Designing a nanobody against NblA

Our target is the phycobilisome degradation protein NblA from Cyanophyceae: MMTPQVSAPQLSIEQIVLEIFSTRRITRTDRRRLMSMLLAKDFLSSEEQNSINRMFESLRQGAIRVVD

We start from this nanobody, numbered sequentially along the chain: QVQLVESGGGSVQAGGSLRLSCAASGNIRSIALFGWFRQAPGKEREGVAALVTEDGDTYYADSVKGRFTVSLDNAKNTVYLQMNSLKPEDTALYYCAAEEDLGGLPLLVEKYIDYWGQGTQVTVSA

This is the structural model for those sequences.
């Protein structure tokens, strides 16, 4: 059972990326969330970096569709 | 190939303003995001501001929101960073950055920046 930080207003980068993989779609809202989180951080953890790398690779391969 | 050349850096007292320019040349139609990074002495390079070329959306680090504005002049192929209400902690080497279109998801992540400028120094004295 996953409890995605129910009381917090923001999801983790990993949670957002997992949701994108689950739906195979990425929205403008997802981009805004990811951008804001990236701009708030000094570093990406190894897990965060791995999640971002996998998402970019999937986008290049056409496995994730950009929708508005 | 895209080239980025920054200008406009300098020294200013706290509370002052500077405008950085980044002249872009080459195959700039392939660019999905222009951004600004900065690196203060002894710190990691960090993202400051980004502009997505498709829709013109802009994004800012929390530390600069309301003080910095990124913009793009398509006629001059020049990206600007207007910096107002400058603070000593804004002292850094500022880099213009550009990311090629990777299927419509540009993000300001250092690893995925395709082109970098040389950097321009901004020094804010107390």

All structures here are computed, and the effect of each change is inferred from the predicted interface rather than measured.

We begin with I28T/E54S/D57E/K111S, which is predicted to stabilize the complex greatly. In the binder's CDR2, D57 forms a salt bridge with target R32, and the longer glutamate reaches R31 as well. In CDR3, serine at 111 trades the lysine's hydrogen bond to target N53 for one to Q49. Binder positions 28 and 54 make no lasting contact before or after. The extended salt bridging is a plausible explanation, but the changes arrive together. This mutant becomes the working design.

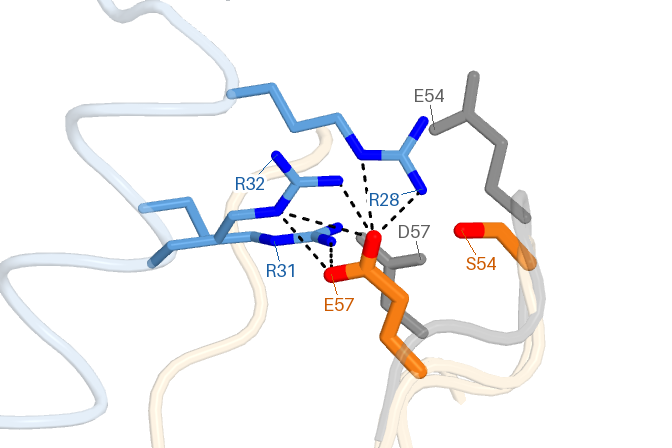
D57E and E54S with target R28, R31 and R32, showing old side chains in gray, new ones in orange and the target in blue. These views use one predicted model apiece and draw its polar contacts as dashes; the text goes by what most predictions agree on, which may be fewer bonds.

L102I, in CDR3, is predicted to be harmless, with no clear gain. The leucine rests against target F56, and isoleucine keeps that contact while adding R60. An extra contact evidently need not improve the prediction, and the working design keeps its leucine.

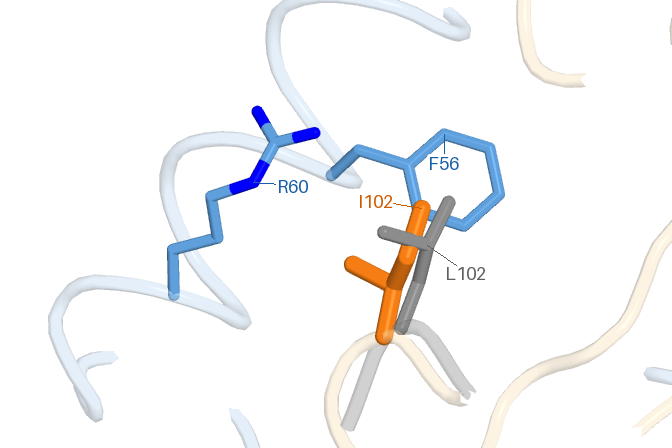
L102I with target F56 and R60.

With F34Y/L102I/L105F/Y112G, predicted binding is weaker. Binder L105 lies among target I26, R31, M55, F56 and L59, and phenylalanine gives up M55 and F56 while picking up D30. Glycine at 112 removes the tyrosine's ring and its hydrogen bond to target N53. I102 meets only target R60, and position 34 stays out of contact. Thinner coverage of target F56 may be the cost, and we keep none of this.

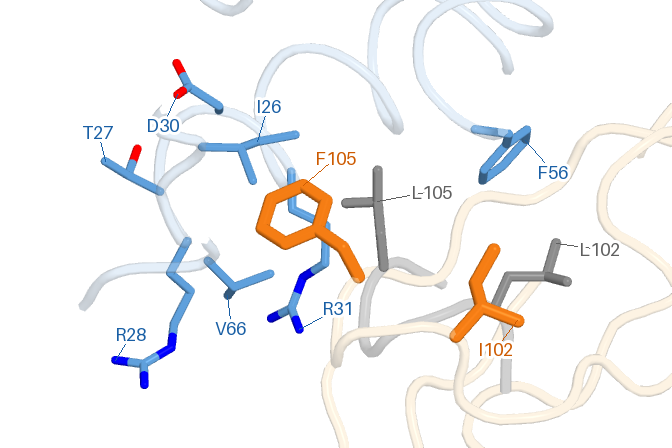
L105F and L102I with target I26, D30, R31, F56 and their neighbors.

L108I is computed to be favorable. This CDR3 leucine touches target L39, while isoleucine lies against both M35 and L39. Branching closer to the backbone seems to fit this nonpolar stretch of helix better. Since the change stands alone, we can credit it, and it joins the working design.

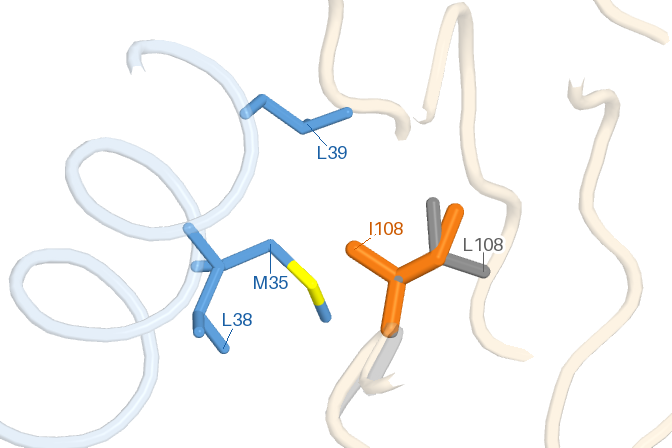
L108I with target M35, L38 and L39.

E57D/L102I/I108L/S111A is a much poorer predicted binder. In the working design, E57 now pairs with target R28, R31 and R32, and the shorter aspartate misses R28. Leucine at 108 lets go of target M35, alanine at 111 cannot hydrogen bond to Q49, and I102 makes no consistent contact. These losses may add up, and the mutant is set aside.

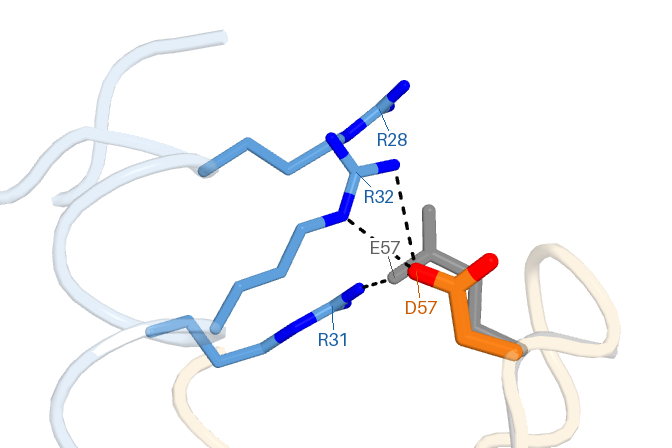
E57D with target R28, R31 and R32.

L102P is predicted to destabilize the complex. Proline still touches target F56, as leucine does, but further along the loop binder P106 loses target R31. Proline restricts the backbone, so it may disturb how CDR3 sits. We stay with leucine.

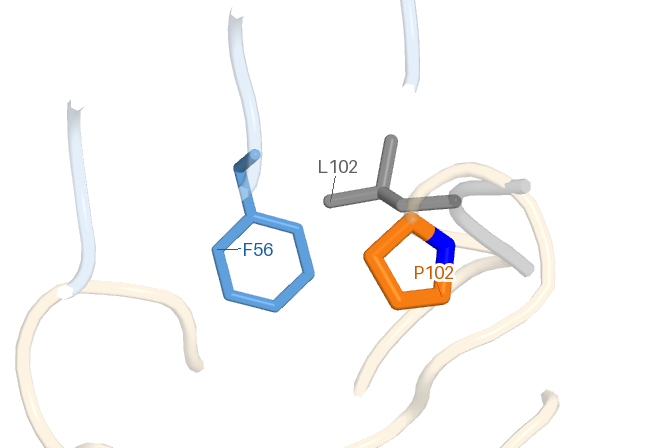
L102P with target F56.

For E99Q/L102I, predicted binding is stronger. Isoleucine again adds target R60 to F56, and binder Y112 gains packing against target I52 and N53. CDR3 position 99 has no stable target contact as either glutamate or glutamine. L102I alone was neutral in an earlier background, so removing the charge at 99 may help indirectly, though nothing isolates that effect. Both changes enter the working design.

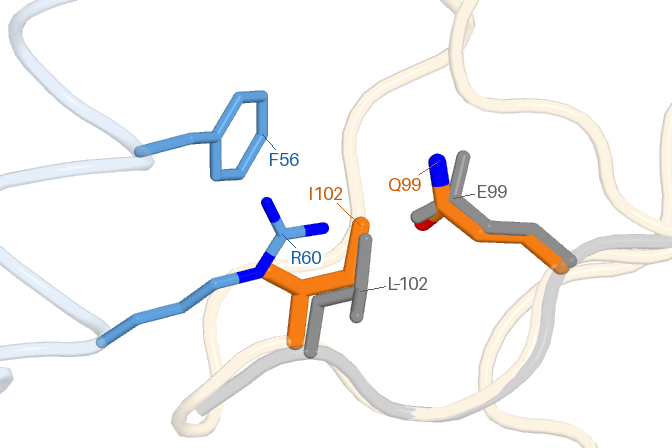
L102I and E99Q with target F56 and R60.

L33F/G104L/L105S/S111D is computed to be highly unfavorable. The mutant cannot be placed reliably on the target, so we can reason only from the old contacts. Serine at 105 removes a leucine from a largely hydrophobic pocket, and leucine adds bulk where G104 just grazes target V66. Binder L33's contact with target M35 and S111's hydrogen bond to Q49 are also at risk. We discard it.

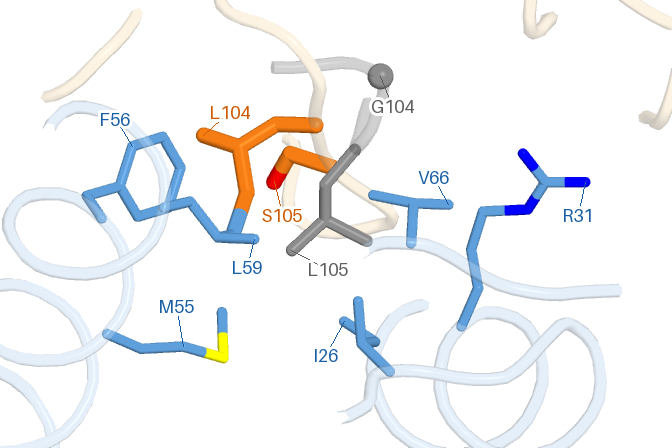
L105S and G104L with target I26, R31, M55, F56, L59 and V66.

G104T/I108Q is predicted to be very harmful. Glutamine only skims the target's M35 and L39, where isoleucine fitted closely, and a polar amide is a poor match for that surface. Threonine at 104 reaches target L59, but binder I102 loses F56 and R60, and binder L105 loses M55. Either change could be responsible, and neither is kept.

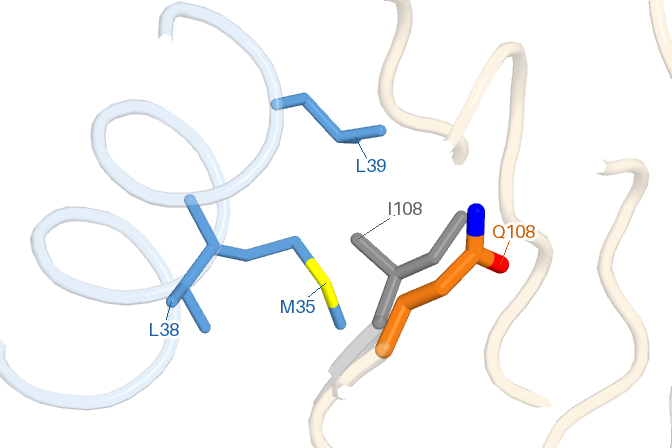
I108Q with target M35, L38 and L39.

L105F/I108L leaves predicted binding about the same. Phenylalanine gives up target F56 but adds D30 and L34, and this time it retains M55. Leucine at 108 makes only glancing contact with target M35, L38 and L39. Because isoleucine was favored there earlier, the ring may be offsetting a loss. The working design stands.

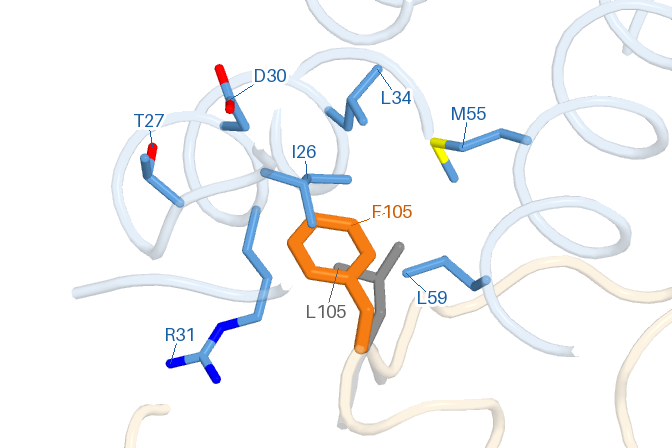
L105F with target I26, D30, R31, L34, M55 and L59.

A32S/L105F/I108L/Y112G is predicted to destabilize the complex severely. Positions 105 and 108 behave as in the previous mutant, which points to A32S or Y112G. Binder position 32, in CDR1, stays clear of the target. Glycine at 112, however, abandons the tyrosine's hold on target I52, N53 and most of F56, and binder V109 loses L38 and I52. The missing tyrosine is the likelier cause, and we drop the mutant.

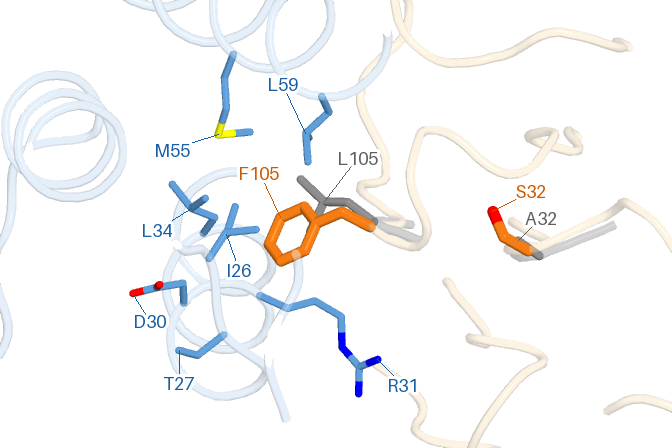
L105F and A32S with target I26, D30, R31, L34, M55 and L59.

E57N/Y59W/L107F/V109I gives a far poorer predicted binder, with no trustworthy model of the complex. Asparagine removes the charge behind E57's salt bridges. The other changes enlarge residues already in contact: Y59 against target R31, R32 and M35, L107 among L34, M35, L38 and F56, and V109 against L38 and I52. Lost charge and crowding are both plausible, and nothing is carried forward.

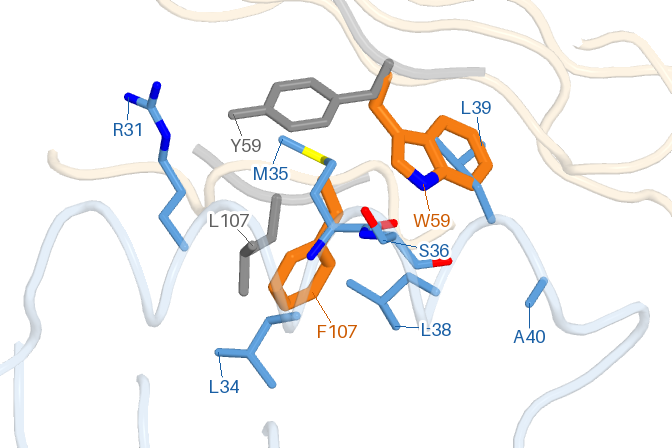
L107F and Y59W, laid onto the working design's pose, with target R31, L34, M35, L38 and L39.

The conservative pair S111T/Y112F is computed to be unfavorable. Threonine preserves the hydrogen bond to target Q49. Phenylalanine still lies against target N53 and F56, but exchanges I52 for R60 and has no hydroxyl to bond with N53. This suggests that the tyrosine offers more than a ring, although threonine may share the blame. We retain S111 and Y112.

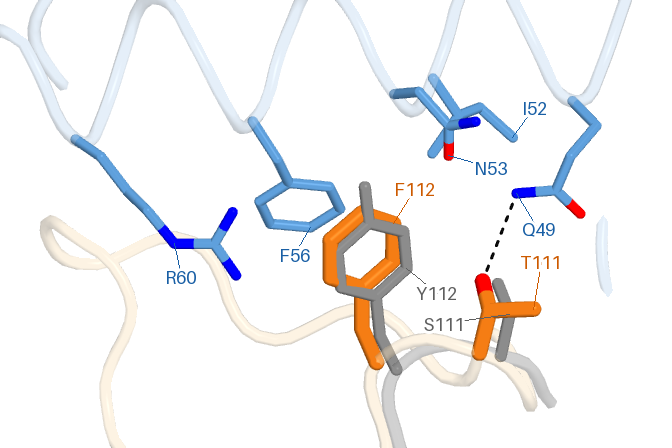
Y112F and S111T with target Q49, I52, N53, F56 and R60.

Predicted binding is much weaker for D55R/G103R/L105F/Y112F. Binder D55, in CDR2, forms salt bridges with target R28 and R31, and arginine instead puts a positive charge beside R28. Binder V52, Y59 and P106 also lose interactions with target R31. R103 gains a hydrogen bond to the backbone of target L59, but F105 loses M55 and F56, and F112 lacks the bond to N53. Charge repulsion probably contributes, and the mutant is rejected.

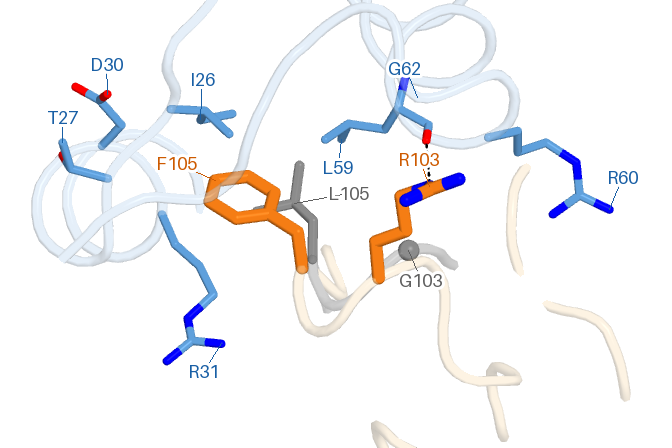
L105F and G103R with target I26, D30, R31, L59, R60 and G62.

P106I/Y112M is predicted to be strongly harmful. Binder P106 sits against target R31, which isoleucine merely brushes, and binder Y59 and L105 lose interactions with that arginine too. Methionine at 112 keeps target F56 but not I52 or N53. The proline may hold CDR3 in a useful shape, though both sites suffer here. The working design is unchanged.

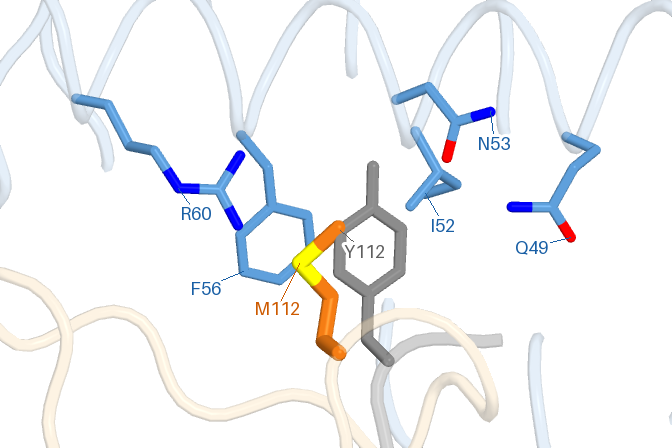
Y112M with target Q49, I52, N53, F56 and R60.

E57Q/Y112S is also computed to be very unfavorable. Glutamine is about the size of glutamate but uncharged, and the salt bridges give way to a faint contact with target R32. Serine at 112 has a hydroxyl, yet seems too short to reach target N53, and retains only F56. Binder V52 and Y59 also lose interactions with target R31. We keep neither change.

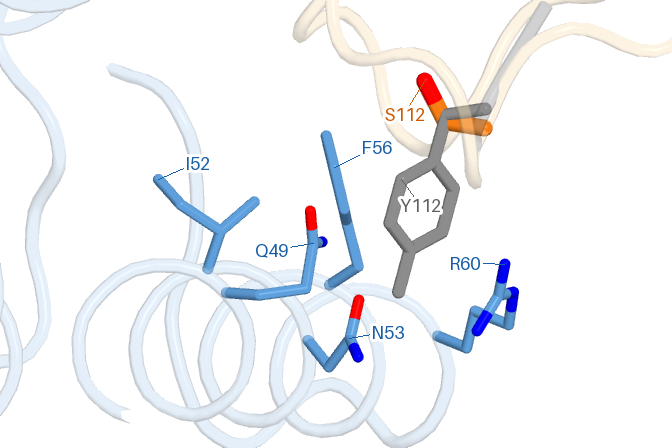
Y112S with target Q49, I52, N53, F56 and R60.

I102F/L105M yields a poorer predicted binder. Phenylalanine at 102 meets the same target F56 and R60 as isoleucine. Methionine at 105 keeps target I26, R31 and L59 but exchanges M55 and F56 for V66. The flexible chain may fill the pocket less well than leucine, though the new ring could also matter. The working design holds.

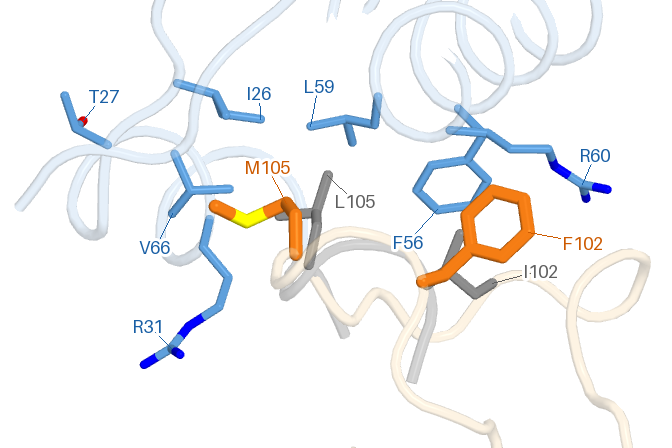
L105M and I102F with target I26, R31, F56, L59, R60 and V66.

D55T/Y59K/P106V/L107V is predicted to destabilize the complex greatly, and no dependable binding position emerges. Threonine removes the acid facing target R28 and R31, while lysine brings positive charge where Y59 hydrogen bonded to R31. The valines replace the proline beside target R31 and shorten the leucine that reached L34, M35, L38 and F56. We cannot separate these effects, and we set the mutant aside.

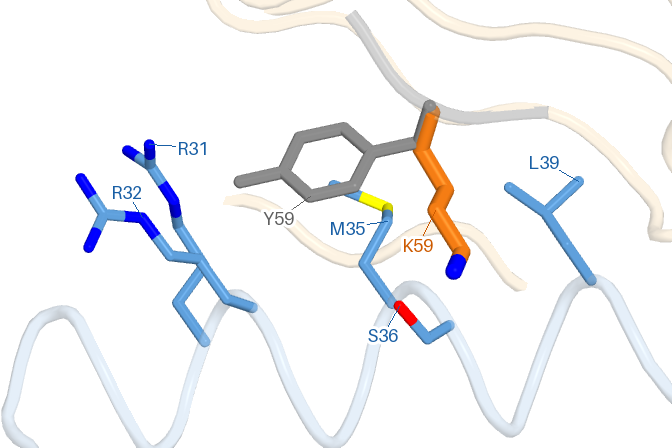
Y59K, laid onto the working design's pose, with target R31, R32, M35, S36 and L39.

With D55K/G103L, predicted binding is weaker. Lysine replaces the aspartate's salt bridges with a like charge near target R28, and binder V52 and P106 lose R31. Leucine at 103 settles against target L59 and R60, where glycine had little contact, but binder I102 loses R60. The charge reversal probably outweighs any new packing, and this mutant is not kept.

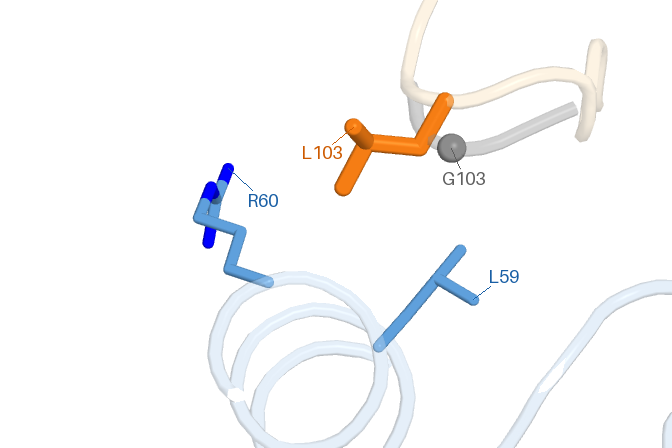
G103L with target L59 and R60.

The best design overall therefore carries I28T/E54S/D57E/E99Q/L102I/L108I/K111S. It has a confidently modelled interface and is a far better predicted binder than the start: QVQLVESGGGSVQAGGSLRLSCAASGNTRSIALFGWFRQAPGKEREGVAALVTSDGETYYADSVKGRFTVSLDNAKNTVYLQMNSLKPEDTALYYCAAQEDIGGLPLIVESYIDYWGQGTQVTVSA

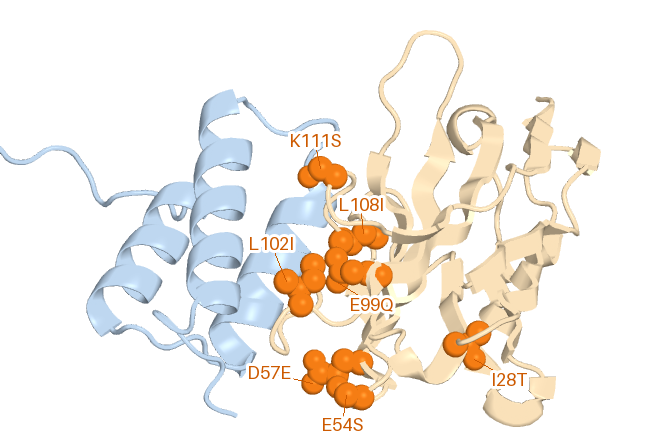
The whole final complex, with the target in pale blue, the binder in pale orange and side chains that differ from the start as orange spheres.

So what does NblA want from a binder? At its basic patch of R28, R31 and R32, the predictions favor acids in CDR2: aspartate at 55 and the longer glutamate at 57, with Y59 hydrogen bonding to R31. Every mutant that neutralizes or reverses either charge fares worse, although always alongside other changes.

On the target's hydrophobic helical surface, the predictions favor nonpolar CDR3 side chains. Binder L105 sits among target I26, M55, F56 and L59, L107 among L34, M35, L38 and F56, and V109 against L38 and I52. Isoleucine at 108, against target M35 and L39, is the one gain shown in isolation. Position 102 accepts leucine or isoleucine, and phenylalanine at 105 can be tolerated. At the polar edge, the favored binder residues are S111, bonding to target Q49, and Y112, whose ring covers I52 and F56 while its hydroxyl can bond to N53.

The predictions argue against positive charge facing the target's arginines, polar residues at binder 105 or 108, proline at 102 and any of the tested replacements for Y112. More tentatively, they favor leaving G103, G104 and P106 alone, since these may give CDR3 the shape that presents its hydrophobic side chains to the target.